# Reshaping a nanobody against a PrtN family protein

The target is a pyocin activator PrtN family protein from Pseudomonadota, or possibly one domain of it.

Target sequence: MSISLREAFLDAILDGTLGKGLLVTRQEVIALFPGFSENYKKVFLSNSEMSTATHSPTYKKFTQRVSDGIYRVHPQVLVERLSEREQQLAG

Starting nanobody: QLQLVESGGGLVQAGGSLRLSCTASGSANYYGWFRQGPGKEREFVAVITTRDGSTYYVDSVKGRFTISRDNAKNTLYLQMNSLKSEDTAVYYCAAFGSGSSSHRLYWGKGTRVTVSS

Predicted starting complex, target first:
Amino acid sequence: MSISLREAFLDAILDGTLGKGLLVTRQEVIALFPGFSENYKKVFLSNSEMSTATHSPTYKKFTQRVSDGIYRVHPQVLVERLSEREQQLAG
Amino acid sequence: QLQLVESGGGLVQAGGSLRLSCTASGSANYYGWFRQGPGKEREFVAVITTRDGSTYYVDSVKGRFTISRDNAKNTLYLQMNSLKSEDTAVYYCAAFGSGSSSHRLYWGKGTRVTVSS
């Protein structure tokens, strides 16, 4: 089974190989995931950005832009990714 | 295996304060507080990272709640001020990220906070 960019991204944050705490840069995403197209990596963080009105995460929307090219990942999605991994290992 | 034990919950009047504690038996990159109100799903409240000590809060608690950690005691705190009835929930300590069980999510059993009007 192939892993999605979302899964690879969240796992790298959880493993400590990507980002600084909750902060991640566009350039880090481009640099770290060679199995995905450059165009997809370039827009991944912005395409995953939460609504500015609610800042409530969904499965697909879980980043918040802090400054140009710098995003914060919502901690709830990290917890949900770990739950997904537990279900995937059991199934 | 990482164990988390919460304490400090109780009954408090609106406008009051409580401090929750969570003692951890191991280490993780992220420690957080989540809560589950009556009839609701568990929701994020606050997180602190061990890498640089940075914190992040859900909007509804910003300016009222403070997450902190005492590294020497391996204890996580949540200082809750200006409490409101909507803060009524079971509060759970969580630990996750890099460590001996980095693919695991650890929860405490929870501590109940009831805010009366």

Positions run sequentially along each chain, without an antibody numbering scheme. All structures and effects on binding here are computed predictions, not measurements.

The binder's Y30 rests against target G21, L22 and L78 and hydrogen-bonds to the G21 backbone. Binder F34, F96, L105 and W107 gather around V79 on a target helix, while binder F44, V47 and Y56 surround target P75. Each step makes two swaps in the template, the best design so far.

## Step 1: N to Y at position 29, Y to L at position 30

Binder N29 grazes target L14 and G16, beside Y30 and its backbone bond. The predicted effect on binding, judged against the template, is a large reduction. The variant has no reliable pose; losing Y30's ring and hydroxyl is one plausible cause.

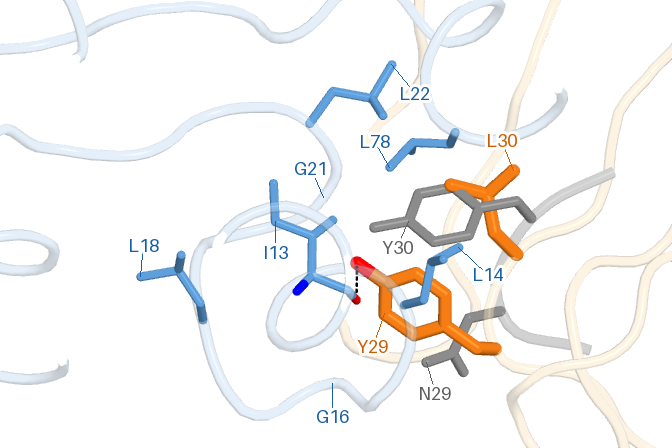
Y to L at position 30 and N to Y at position 29 near target L14, G21 and L78, with old side chains gray, new ones orange and target residues blue. Here and below, any dashes link polar atoms that lie close in one sampled model; a bond that most other predictions lack is treated as absent in the text.

## Step 2: R to K at position 51, Y to L at position 56

Binder R51 brushes target G19 and K20; Y56 lies against target L22, R72 and P75 and hydrogen-bonds to Q64. After these swaps, the modelled interaction is essentially undisturbed, and the template stays. K51 makes no lasting contact. L56 keeps the packing without the bond, suggesting that packing matters more here.

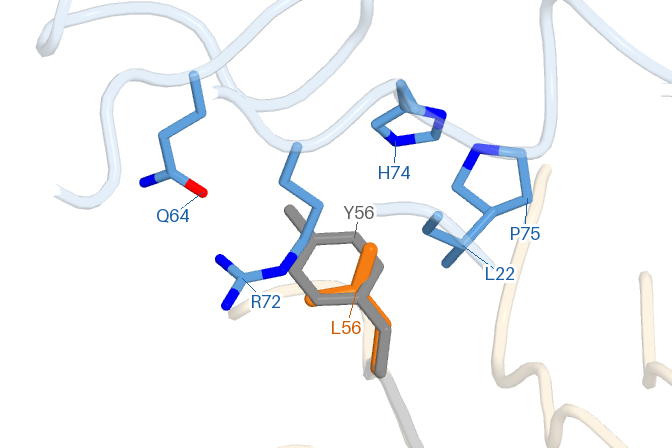
Y to L at position 56, with target L22, Q64, R72 and P75.

## Step 3: Y to M at position 30, S to Q at position 102

Binder Y30 sits on target G21, L22 and L78, while S102 skims target L82 and R85. With these swaps in place, the binder is predicted to underperform the template. Its placement is uncertain. Methionine is hydrophobic but cannot donate tyrosine's hydrogen bond, which may contribute.

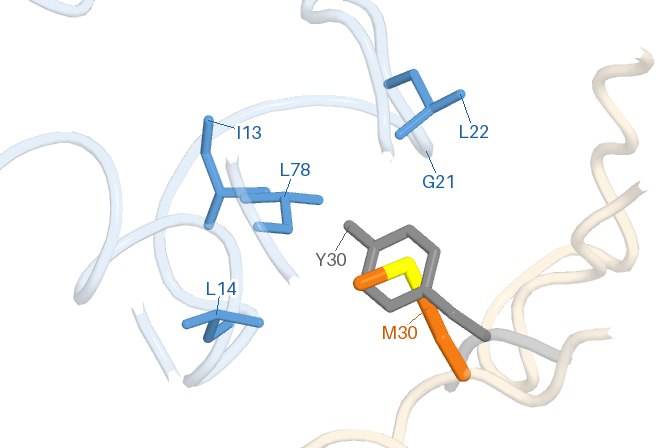
Y to M at position 30, with target G21, L22 and L78.

## Step 4: Y to F at position 30, L to F at position 105

Binder Y30 bonds to target G21, and L105 leans on target V79 and L82. The computed effect on binding is a reduction, and no dependable pose emerges. The missing hydroxyl at 30 or the extra bulk at 105 could be responsible.

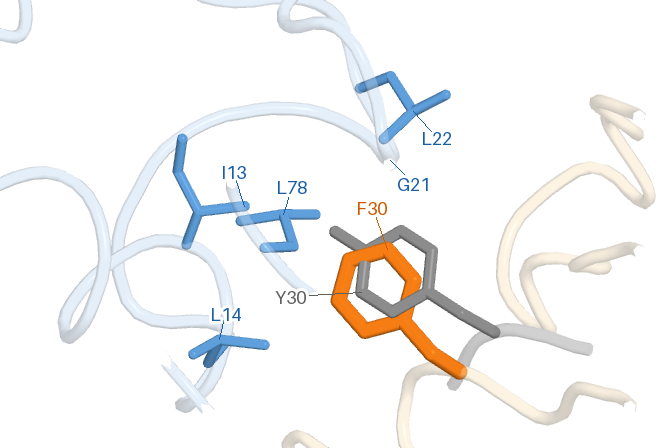
Y to F at position 30, with target G21, L22 and L78.

## Step 5: G to W at position 97, L to S at position 105

Binder G97 just reaches target L14, while L105 covers target V79 and L82. Due to these swaps, the predicted interaction is badly undermined. The binder finds no clear seat. Tryptophan may not fit where glycine does, and serine offers the helix little hydrophobic surface.

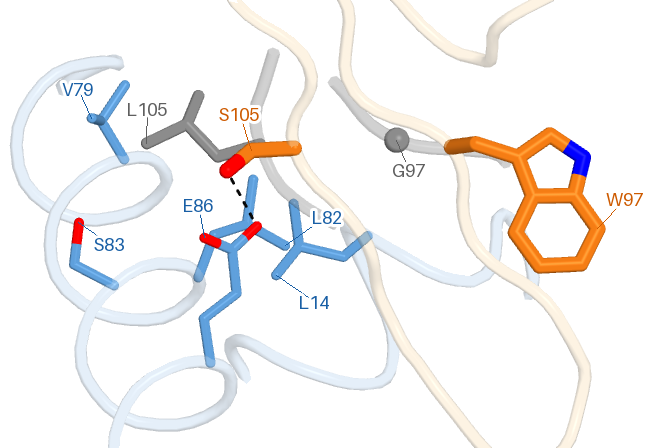
G to W at position 97 and L to S at position 105, with target L14, V79 and L82.

## Step 6: V to N at position 47, H to E at position 103

Binder V47 presses on target P75; H103 lightly touches target L82, R85 and E86. With both swaps, the binder is expected to fall far short of the template. Its pose is unresolved. Polar asparagine may suit the proline ring poorly, and glutamate could repel target E86.

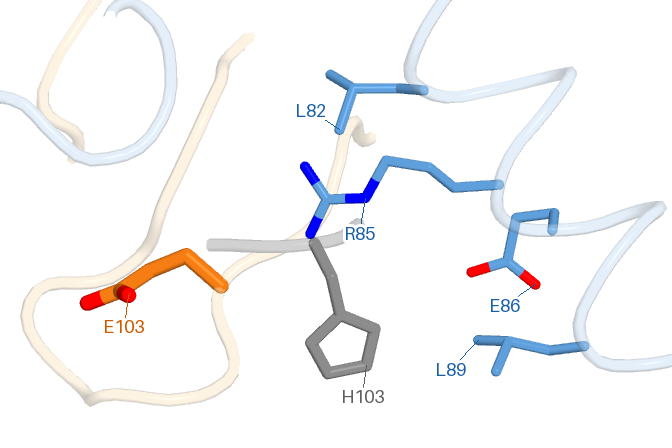
H to E at position 103, laid onto the earlier pose, with target L82, R85 and E86.

## Step 7: N to R at position 29, H to S at position 103

Both old residues make glancing contacts, N29 with target L14 and G16, H103 with target L82, R85 and E86. The predicted effect on binding is an improvement, and this becomes the template. R29 packs against target G16, while S103 skims only L82 and R85. Arginine's reach may help, though the swaps cannot be separated.

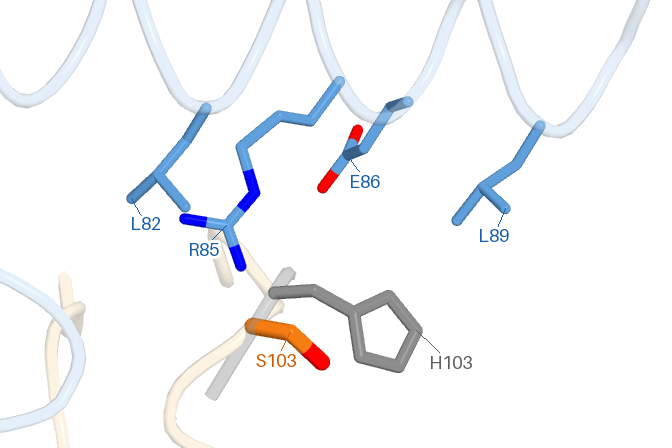
H to S at position 103, with target L82, R85 and E86.

## Step 8: Y to S at position 30, Y to F at position 56

Both tyrosines touch target L22, with Y30 also on G21 and L78, and Y56 on R72 and P75. Due to these swaps, the modelled interaction is severely undermined, leaving no trustworthy pose. Since position 56 tolerates leucine in step 2, the small serine is the likelier cause.

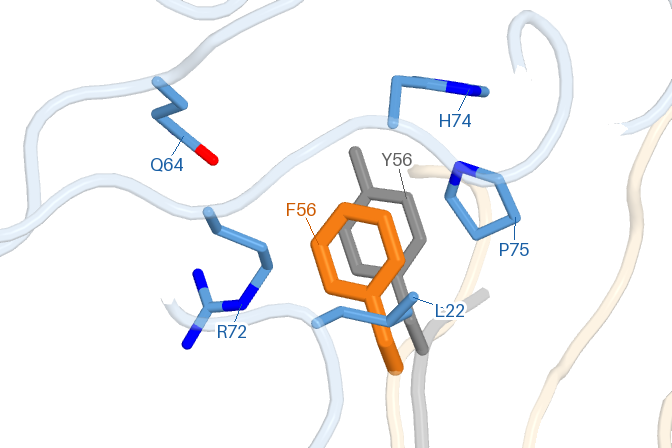
Y to F at position 56, with target L22, R72 and P75.

## Step 9: S to G at positions 101 and 102

Binder S101 has no stable contact, and S102 brushes target L14, D15 and L82. With the glycines in place, the binder is predicted to outbind the template, and replaces it. Both glycines graze target L14, D15 and R85, though binder L105 loses a backbone bond to target E86. These faint contacts explain little; glycine's flexibility may help the loop settle.

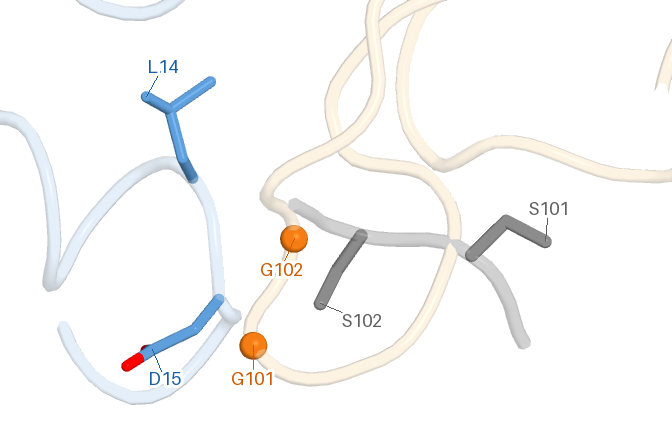
S to G at positions 101 and 102, with target L14 and D15.

## Step 10: R to G at position 29, R to K at position 104

Binder R29 now hydrogen-bonds to the backbone of target L14 and D15 and rests on D15 and G16; R104 grazes target L82. The computed effect on binding is a reduction. G29 holds no contact and binder Y30 leaves target L78, while K104 behaves like its predecessor. That points toward position 29.

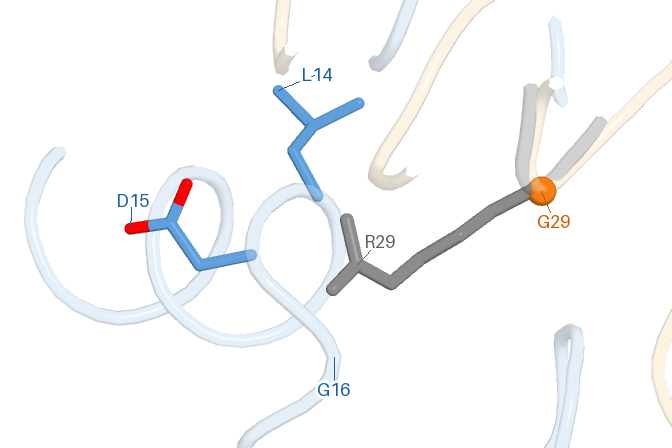
R to G at position 29, with target L14, D15 and G16.

## Step 11: F to R at position 96, L to D at position 105

Binder F96 covers target L78 and V79, and L105 covers V79 and L82. Due to these swaps, the predicted interaction is heavily undermined. The binder cannot be placed reliably, probably because burying charges against a hydrophobic helix face is costly.

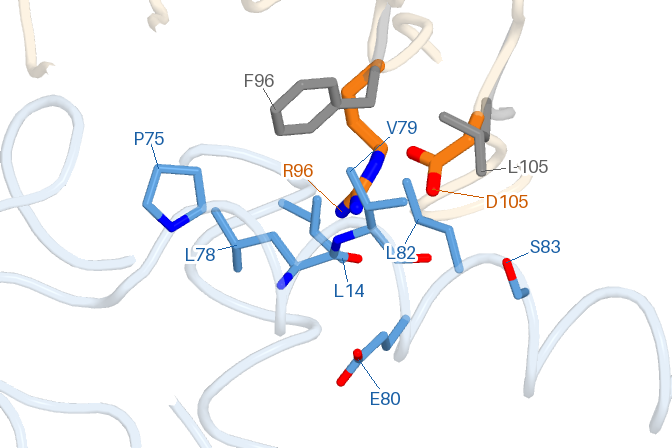
F to R at position 96 and L to D at position 105, laid onto the earlier pose, with target L78, V79 and L82.

## Step 12: R to N at position 29, G to S at position 102

Binder R29 bonds to target L14 and D15, which G102 also brushes. With both starting residues restored, the binder is expected to underperform the template. Neither keeps a steady contact, and binder Y30 loses target L78, although S103 gains a bond to the target L14 backbone. Asparagine may be too short to replace arginine.

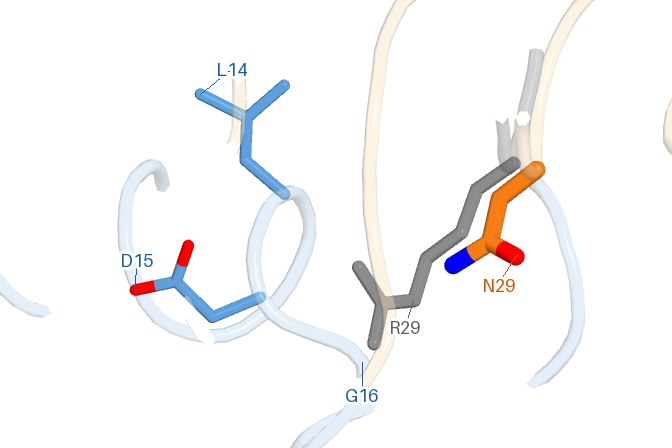
R to N at position 29, with target L14, D15 and G16.

## Step 13: R to Q at position 51, G to K at position 97

Binder R51 skims target G19, and G97 skims target L14 and L82. The predicted effect on binding is a large reduction, with no settled pose. Like tryptophan earlier, lysine may crowd position 97.

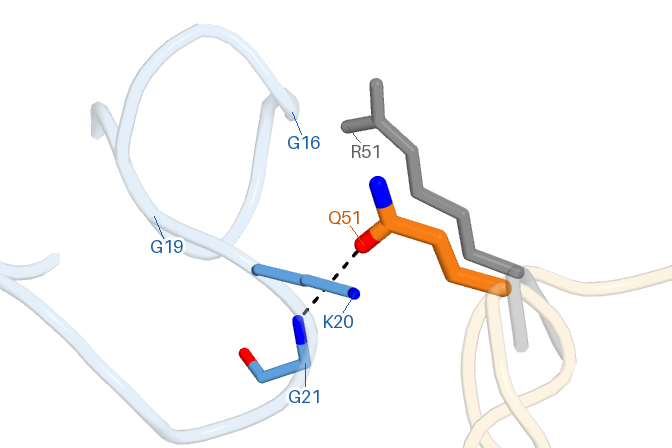
R to Q at position 51, with target G16, G19, K20 and G21.

## Step 14: R to Q at position 51, G to P at position 102

Binder R51 again starts near target G19, and G102 grazes target L14, D15, L82 and R85. The modelled interaction is largely undisturbed, so the template stays. Q51 meets target K20 and bonds to the G21 backbone, and binder S98 and S103 gain contacts, perhaps offset by Y30 losing target L78. This makes lysine the likelier culprit in step 13.

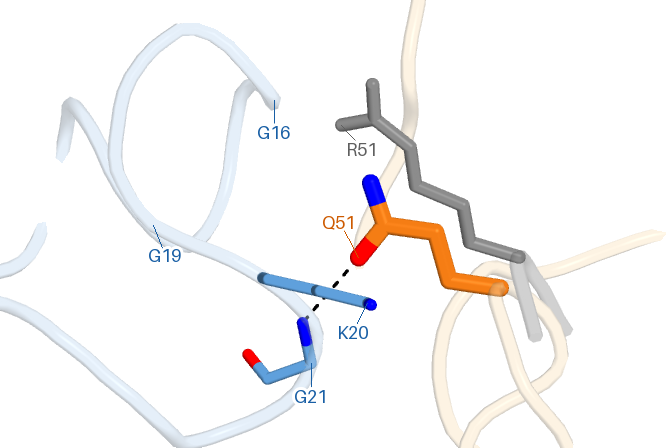
R to Q at position 51, beside target G19, K20 and G21.

## Step 15: Y to N at position 30, G to W at position 102

Binder Y30 spans target G21, L22 and L78, while G102 lightly meets target L14, D15, L82 and R85. With these swaps, the binder is predicted to trail the template badly. No convincing pose remains. Asparagine probably cannot reproduce the ring's packing, and tryptophan may crowd the loop.

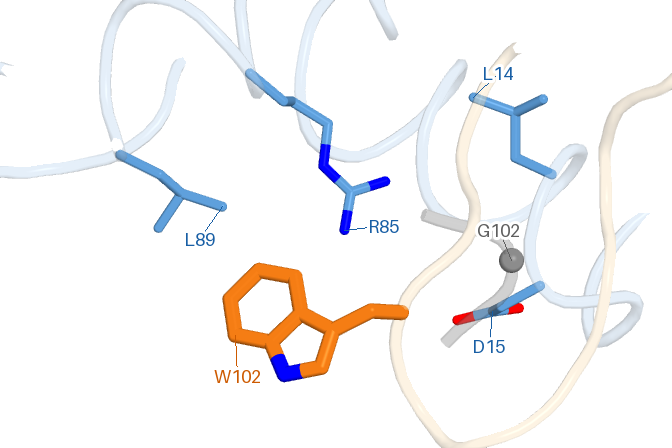
G to W at position 102, laid onto the earlier pose, with target L14, D15 and R85.

## Step 16: Y to M at position 31, T to S at position 49

Binder Y31 has no persistent target contact, and T49 rests on target G21. The computed effect on binding is an improvement, and both swaps are kept. M31 also lacks steady contact and S49 only brushes G21, but binder R29 gains bonds to the backbone of target I13, L18 and G19. The benefit may be indirect, through a shift in R29's loop.

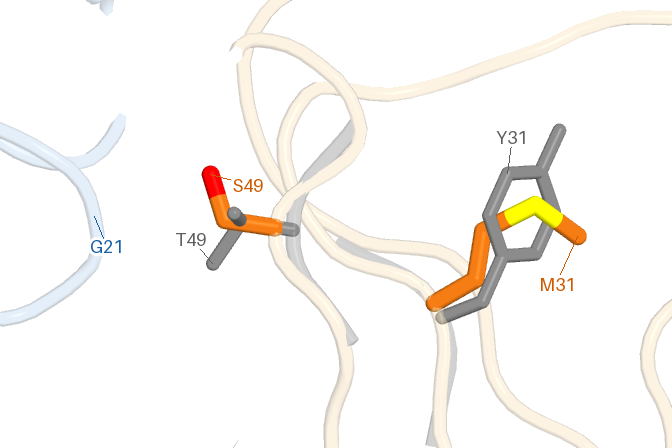
T to S at position 49 and Y to M at position 31, with target G21.

## What this target wants

Step 16 gives the best design, predicted to bind far better than the start. It carries R29, M31, S49, G101, G102 and S103.

Final sequence: QLQLVESGGGLVQAGGSLRLSCTASGSARYMGWFRQGPGKEREFVAVISTRDGSTYYVDSVKGRFTISRDNAKNTLYLQMNSLKSEDTAVYYCAAFGSGSGGSRLYWGKGTRVTVSS

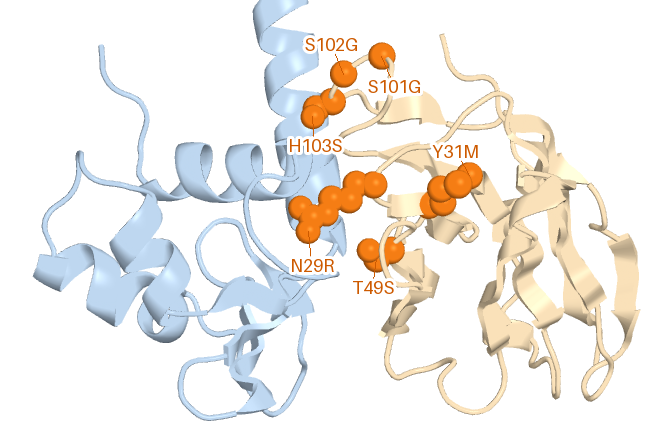
The final complex, with the target pale blue, the binder pale orange and side chains that differ from the start as orange spheres.

The predictions favor hydrophobic cover for target P75, L78, V79 and L82, supplied by binder F34, F44, V47, F96, L105 and W107. At binder position 56, either tyrosine or leucine appears to serve. Along target I13 to G21, they favor side chains that donate hydrogen bonds to the backbone: a long arginine at binder position 29, and a tyrosine at 30 whose ring packs as well.

Small residues are favored at binder positions 101 to 103. The swaps to avoid appear to be any replacement of Y30, bulk at 97, and polar or charged residues at 47, 96 or 105. Because every swap comes paired with another, each single-position preference remains an inference.